# Fitting a nanobody to a Burkholderia glutaredoxin family protein

Let's begin with the surface our nanobody covers: a helix, a short loop and the strand that follows, on a glutaredoxin family protein from Burkholderia. The helix starts out polar and acidic, then turns to small, nonpolar side chains. All the structures and outcomes I describe come from computation, so take them as plausible predictions that no experiment has checked.

Here is the target: MAFTLYGRGWCHLCDEMQVALAPVAAEFHLPVTVIDIDTDPALVERYDEDVPVLLLDGVEMCRHRFDEGAVRTALSRRPAGSGA

And here is the starting nanobody: QVQLVESGGGLVQAGGSLRLSCAASGYTSDIYVMGWFRQAPGKEREGVAAMKIITGTALYADSVKGRFTISRDKGKNTVYLQMDSLKPEDTATYYCAAFLGYDYRLYEIQWGQGTQVTVSS

The two are predicted to dock like this:
């Protein structure tokens, strides 16, 4: 399981989402990959006015503002791992 | 390894001010968020303020907005919590936390030892 956050430089909302996500990601020991959409023209075309966009394993959790409830619900619906 | 050392706690009267410091040492390059949490007796630990270290972007708990300010030094290894207009309900042990992020690695939290803040009426 991993988070992906599409964002850009000089993006206050993107920074706020990173700050808000940090405690949740740490609690669940999940990596966060931040992708700067300005490094790829296809990503700019797709996400330009939508960043930040947060995904968990490719599924969109929220955009613009962190939705802790949606994220925690998605985390609780994951299987407890095959070995748990 | 990262170590965090808090300082600046103490006893202060309501309406007063304190400034907490949290100095990070060791392998600090993976720290991407630092923040302050607090725990009053019989209560759960709660977030107070946190900052993305590279950009300085900060978030605050609603109960402290307008009264507390998180900041950092130029080396980005020390964060501060300026606490103004203190109230008795701000009485708690205050903990610094560092959230370590690393490409394709799990996040980890490093905690400080805590510093006591007591606000008398």
């Amino acid at each position: 399981m991993a988070f992906t956050l599409y964002g850009r430089g000089w993006c206050h909302l993107c920074d706020e989402m990173q700050v808000a996500l940090a405690p949740v990601a740490a609690e669940f020991h999940l990596p966060v990959t931040v992708i700067d959409i300005d490094t790829d023209p296809a990503l700019v075309e797709r996400y330009d006015e939508d960043v930040p966009v947060l995904l968990l394993d490719g599924v969109e959790m929220c955009r613009h503002r962190f939705d802790e409830g949606a994220v925690r619900t998605a985390l609780s619906r994951r299987p407890a791992g095959s070995g748990a | 390894q990262v170590q965090l050392v808090e300082s600046g706690g103490g006893l202060v009267q309501a309406g007063g001010s304190l400034r907490l410091s949290c100095a990070a040492s060791g392998y600090t390059s993976d720290i991407y968020v630092m923040g302050w949490f607090r725990q009053a007796p019989g209560k759960e630990r709660e977030g107070v303020a946190a900052m993305k270290i590279i950009t300085g972007t900060a978030l605050y708990a609603d109960s402290v907005k307008g009264r507390f300010t998180i900041s950092r030094d130029k080396g980005k290894n020390t964060v501060y919590l300026q606490m103004d207009s203190l109230k008795p309900e701000d009485t708690a042990t205050y903990y610094c936390a560092a959230f370590l992020g690393y490409d394709y690695r799990l996040y980890e939290i490093q905690w400080g030892q805590g510093t006591q803040v007591t606000v008398s009426s």

I number each chain sequentially, without an antibody numbering scheme. In the binder's CDR2 loop, Lys52, Thr55 and Thr57 gather around target Asp15, while Leu59 lies against target Glu16, Val19 and Ala20. CDR1 meets the middle of the helix, and CDR3 covers its far end, reaching the loop and strand.

Each mutant is made from, and compared with, the best design so far, which I call the template.

## 1. R105Y and L106D

We start with R105Y and L106D in CDR3, and predicted binding is greatly reduced. In the template, Arg105 only grazes target Pro31, while Leu106 rests against target His29 and Leu30. The mutant cannot be placed reliably. A carboxylate may be unwelcome beside the target's leucine, but we cannot separate the two changes.

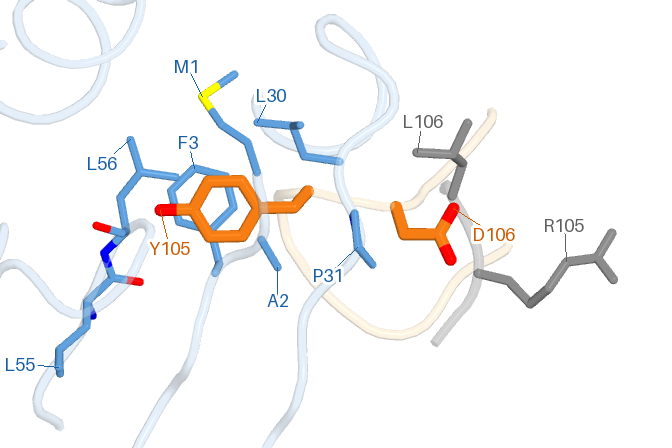
R105Y and L106D laid onto the template's pose near target Leu30 and Pro31, with old side chains gray, new ones orange and target residues blue. Throughout, dashed lines are the polar contacts of just the one model drawn; some don't hold up in repeat predictions, and the text doesn't count them.

## 2. L59K and L106M

Pairing L59K in CDR2 with L106M in CDR3 gives a much poorer predicted binder. Both leucines make contact, Leu59 with the target's helix and Leu106 with its loop. With no dependable structure for the mutant, I can only suggest that the more flexible replacements, one of them charged, fit those surfaces less well.

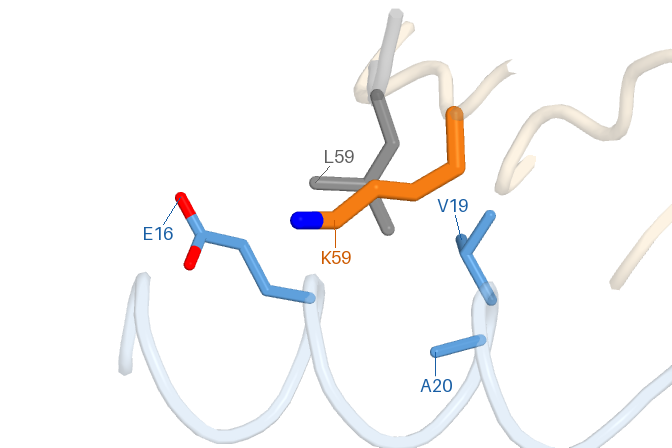
L59K beside target Glu16, Val19 and Ala20.

## 3. Y104H and I109M

With Y104H and I109M, both in CDR3, predicted binding is essentially unchanged. Where Tyr104 skims target Pro31 and Thr33, histidine lies against Thr33 and forms a backbone hydrogen bond with target Val32. Met109 meets target Ala26 just as isoleucine does. The added bond brings no evident net gain, and we keep the template.

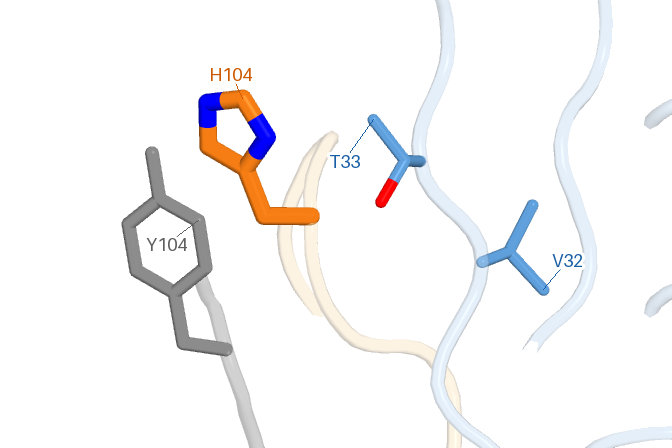
Y104H near target Val32 and Thr33, with the old binder laid onto the new pose.

## 4. A50F and T57G

Back in CDR2, A50F with T57G is predicted to be damaging. Ala50 sits just within reach of target Val19, and Thr57 hydrogen-bonds to target Asp15 while touching Glu16. The mutant's position is uncertain. Phenylalanine could crowd the helix, and glycine removes a hydroxyl, so either might be responsible.

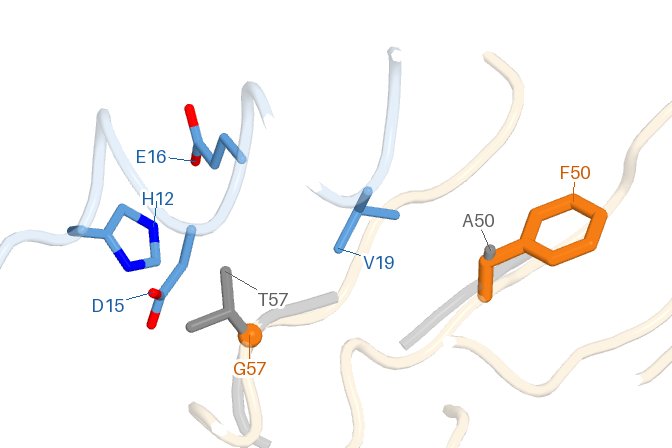
A50F and T57G laid onto the template's pose, with target Asp15, Glu16 and Val19.

## 5. V33Q

A single CDR1 change, V33Q, sharply reduces predicted binding. The binder's Val33 nestles against target Val19 and Ala22, and with glutamine no convincing complex emerges. My inference is that this small nonpolar patch offers a longer side chain little room and an amide no partner.

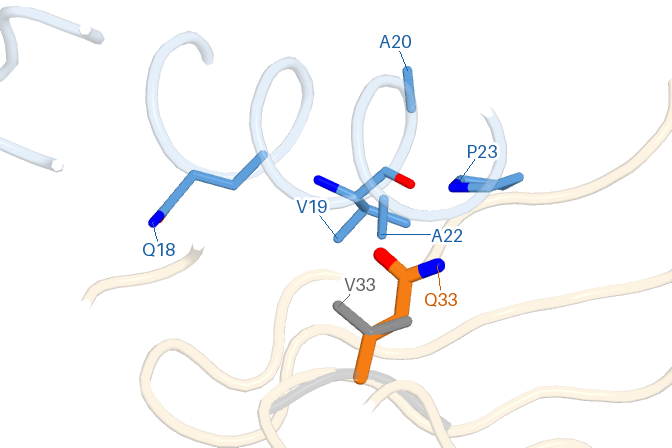
V33Q laid onto the template's pose, facing the target around Val19 and Ala22.

## 6. T57K

What about T57K in CDR2? It makes a poorer predicted binder. You might expect lysine to suit target Asp15 and Glu16, but it replaces threonine's short-range hydrogen bond to Asp15, and the mutant has no well-defined placement. Local fit may matter more here than opposite charge.

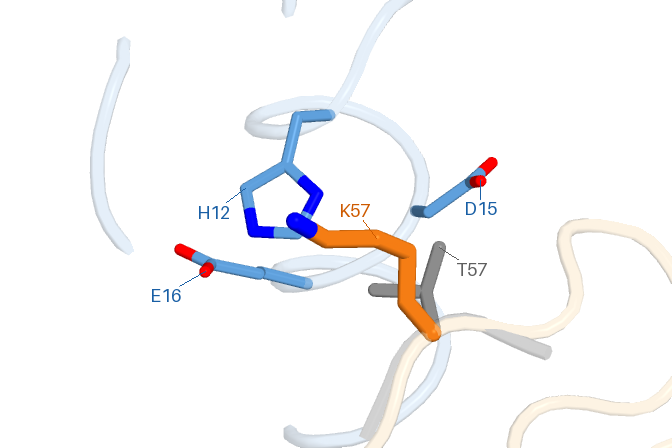
T57K laid onto the template's pose, near target His12, Asp15 and Glu16.

## 7. Y104T and Y107V

Next come Y104T and Y107V in CDR3, and predicted binding is improved. Thr104 trades tyrosine's glancing contact for packing against target Thr33 and a backbone hydrogen bond with target Val32. Val107 keeps its predecessor's contacts with target Ala25, Ala26 and Val32 but gives up Ala22, which the binder's Tyr32 now reaches. Binder Leu106 loses touch with target His29.

Perhaps the smaller valine lets CDR1 settle against the helix, though this pair alone cannot assign the credit. Both changes go into the template.

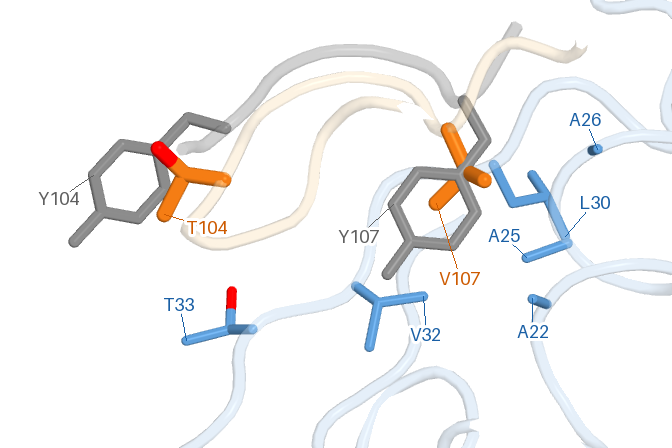
Y104T and Y107V with target Ala22, Ala25, Ala26, Val32 and Thr33.

## 8. Y32W

In CDR1, Y32W is predicted to be advantageous. Tyrosine touches target Ala22. Tryptophan keeps that contact, extends to target Gln18 and Val32, and hydrogen-bonds to Gln18. Its larger ring system seems well suited to spanning helix and strand while still offering a polar group. We carry Trp32 forward.

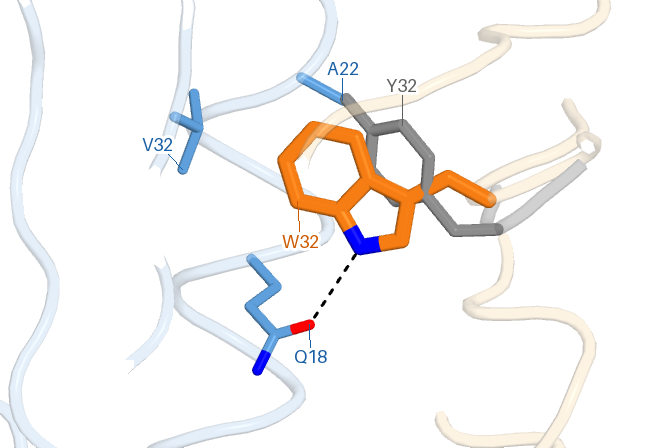
Y32W among target Gln18, Ala22 and Val32.

## 9. V33F

Next door, V33F yields a far poorer predicted binder. Valine sits against target Val19 and Ala22, whereas phenylalanine meets target Asp15 and Gln18, and the nanobody docks differently. As with glutamine, the likely trouble is a side chain too large for its place.

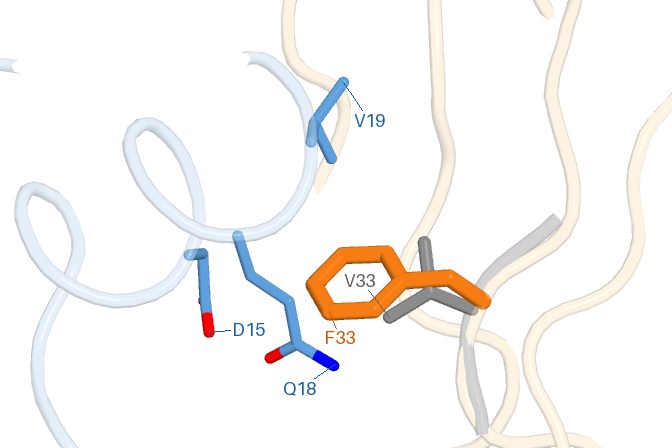
V33F with target Asp15, Gln18 and Val19, the old binder laid onto the new pose.

## 10. F99M

F99M, in CDR3, is predicted to be tolerated, with no clear gain or loss. Phenylalanine covers target Ala22, Pro23 and Ala26, and methionine still reaches Ala22 and Pro23. A sizeable nonpolar side chain apparently does much the same job as the ring. The template retains Phe99.

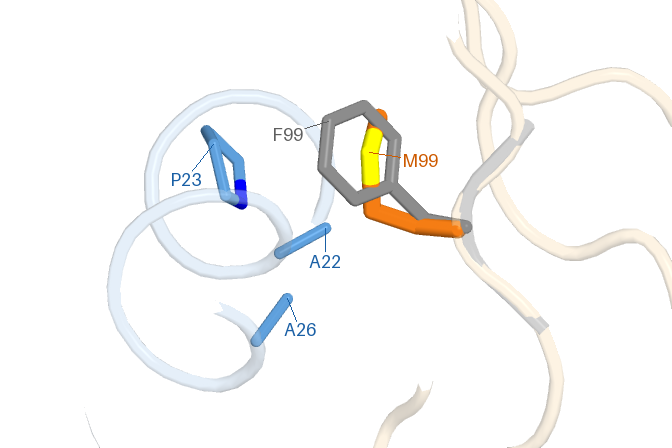
F99M beside target Ala22, Pro23 and Ala26.

## 11. T57N

Predicted binding is reduced by T57N in CDR2. In this template, threonine touches target His12, Asp15 and Glu16 and hydrogen-bonds to Asp15. Asparagine keeps that bond and adds one to His12, but loses Glu16. Threonine's compact, branched shape may be worth more than the extra bond.

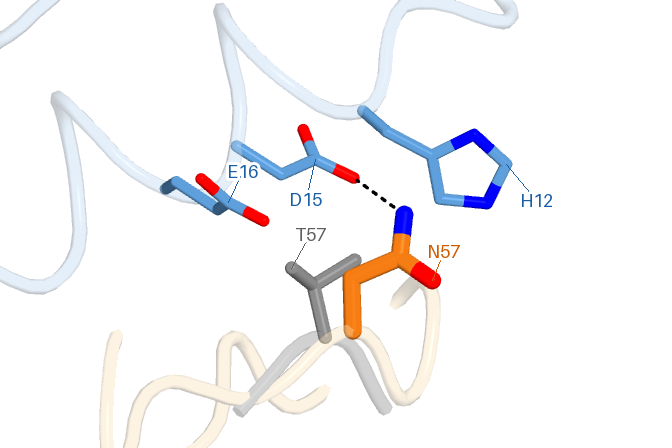
T57N with target His12, Asp15 and Glu16.

## 12. T57I and V107Y

Combine T57I in CDR2 with V107Y in CDR3, and predicted binding falls steeply. Isoleucine lacks the hydroxyl that threonine offers target Asp15, while tyrosine restores bulk where valine meets target Ala25 and Ala26. Either could matter, and the modelled complex is too uncertain to tell us more.

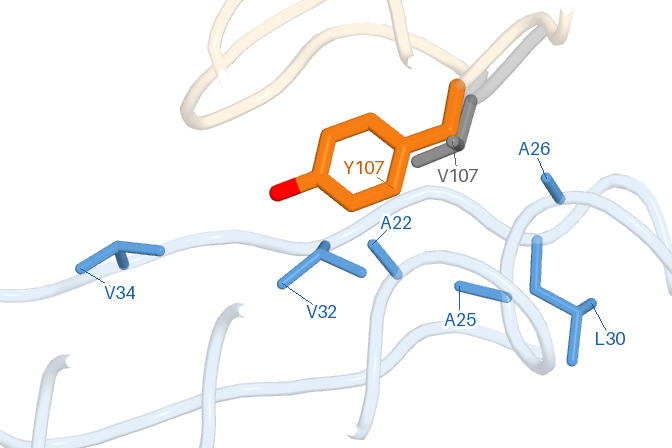
V107Y amid target Ala22, Ala25, Ala26, Leu30 and Val32.

## 13. F99S

The CDR3 change F99S is predicted to be severely damaging. We lose the ring that covers target Ala22, Pro23 and Ala26, and no trustworthy arrangement remains. Since methionine is tolerated, serine is probably too small and polar for this patch.

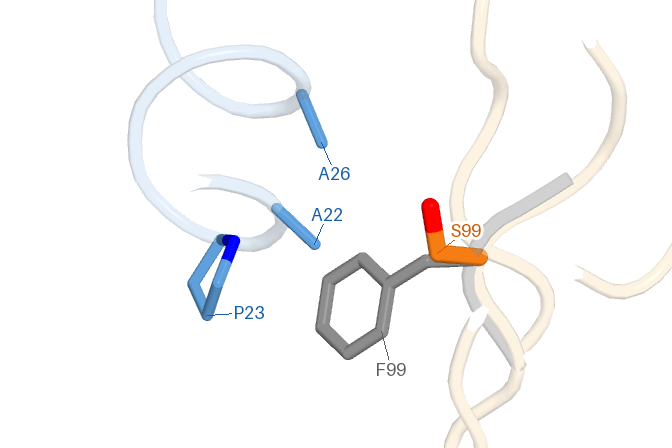
F99S laid onto the template's pose, facing target Ala22, Pro23 and Ala26.

## 14. L59N

With L59N in CDR2, we get a much poorer predicted binder. Leucine lies across target Glu16, Val19 and Ala20. Asparagine stays against Glu16 and Val19, even hydrogen-bonding to the Glu16 backbone, but no longer reaches Ala20. That bond apparently cannot repay the lost nonpolar packing.

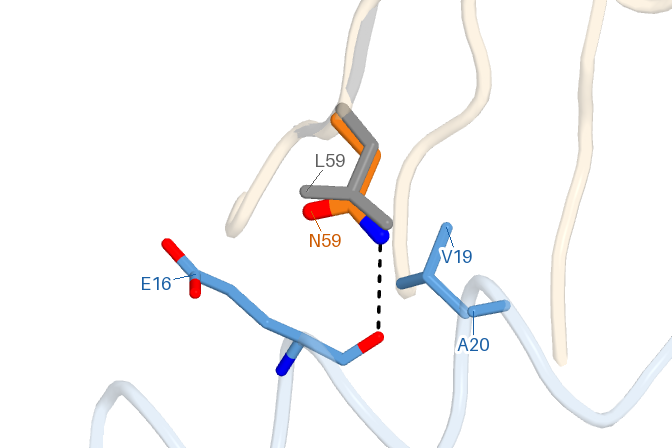
L59N next to target Glu16, Val19 and Ala20.

## 15. L59T and L106Y

L59T in CDR2 and L106Y in CDR3 together reduce predicted binding. The shorter Thr59 keeps target Glu16 and Val19 but loses Ala20. Tyr106 adds target His29 to leucine's contacts with Leu30 and Pro31. Elsewhere, binder Trp32 loses its hydrogen bond to target Gln18. The missing Ala20 contact echoes L59N, although either change could contribute.

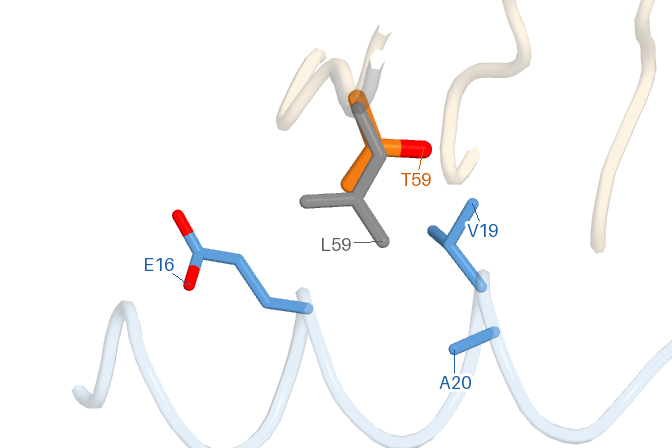
L59T alongside target Glu16, Val19 and Ala20.

## 16. L106P

Now take L106P in CDR3, which gives a better predicted binder. Leucine touches target Leu30 and Pro31, whereas proline touches His29 and Leu30. Binder Thr104 also loses its backbone hydrogen bond with target Val32, so the contacts alone don't explain the gain. Proline restricts the backbone and may hold CDR3 in a suitable shape. This mutant becomes the template.

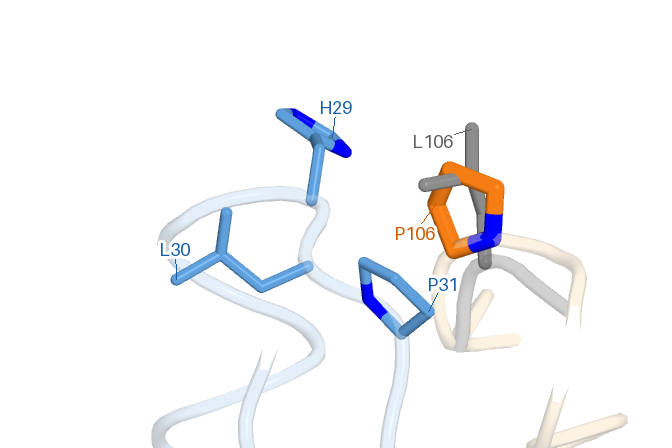
L106P at target His29, Leu30 and Pro31.

## 17. V107Y

On its own, V107Y in CDR3 greatly reduces predicted binding. Tyrosine keeps valine's contacts with target Ala25 and Ala26 and its backbone hydrogen bond with target Leu30. It also reaches target Ala22 and Val32, and binder Ile109 gains contact with Ala26.

But consider CDR1: binder Trp32 loses its hydrogen bond to target Gln18 and its contact with target Val32, and binder Val33 loses target Ala22. Tyrosine seems to gain contacts at its neighbours' expense, which supports a role for valine in mutant 7.

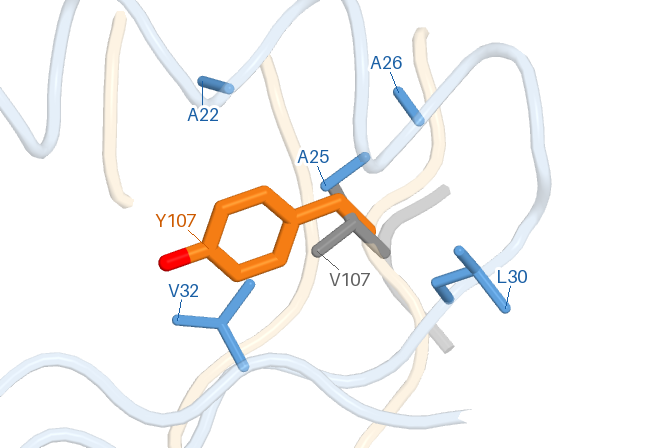
V107Y with target Ala22, Ala25, Ala26, Leu30 and Val32.

## 18. L59K

L59K alone, in CDR2, is predicted to be damaging. Lysine touches target Glu16, Val19 and Ala20 just as leucine does, so the contacts offer no explanation. Possibly its charge or flexibility carries a cost against this partly nonpolar surface. Leu59 stays.

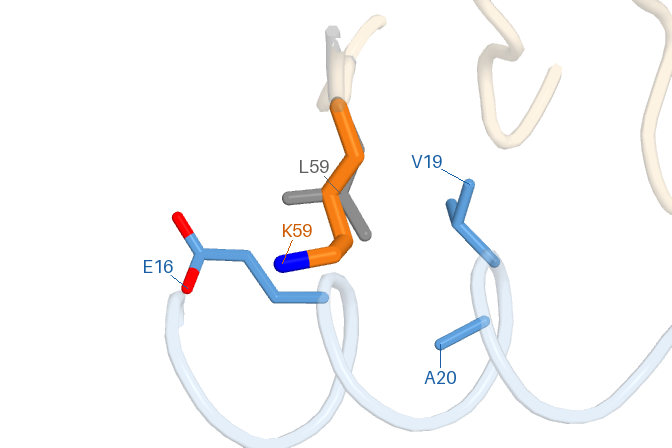
L59K against target Glu16, Val19 and Ala20.

## What this target asks of a binder

The best design overall is mutant 16, which carries Y32W, Y104T, L106P and Y107V and is a far better predicted binder than our starting nanobody.

Here is its sequence: QVQLVESGGGLVQAGGSLRLSCAASGYTSDIWVMGWFRQAPGKEREGVAAMKIITGTALYADSVKGRFTISRDKGKNTVYLQMDSLKPEDTATYYCAAFLGYDTRPVEIQWGQGTQVTVSS

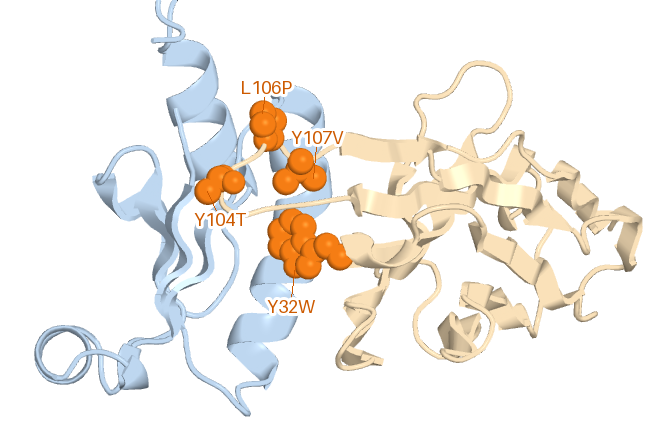
The whole final complex, with the target pale blue, the binder pale orange and side chains that differ from the start as orange spheres.

So what do the predictions favor? At the acidic end of the helix, they favor threonine at binder position 57, hydrogen-bonded to target Asp15. Binder Thr55 also bonds to Asp15 and Lys52 forms a salt bridge with it, though neither is varied here.

Along the helix, they favor nonpolar binder side chains sized to fit: leucine at 59 over target Val19 and Ala20, compact valine at 33 against Val19 and Ala22, and phenylalanine or methionine at 99 over Ala22 and Pro23. Tryptophan is preferred at binder position 32, where it spans helix and strand and bonds to target Gln18.

Toward the target's loop, they favor proline at binder position 106 and a small valine at 107. In the final model, backbone hydrogen bonds join binder Val107 to target Leu30 and binder Asp103 to target Val32.

The predictions argue against bulk at binder positions 33 and 107, polar replacements at 33, 59 and 99, and lysine or asparagine at 57. And when a change adds a contact or a hydrogen bond, ask what packing it gives up and which neighbour it displaces.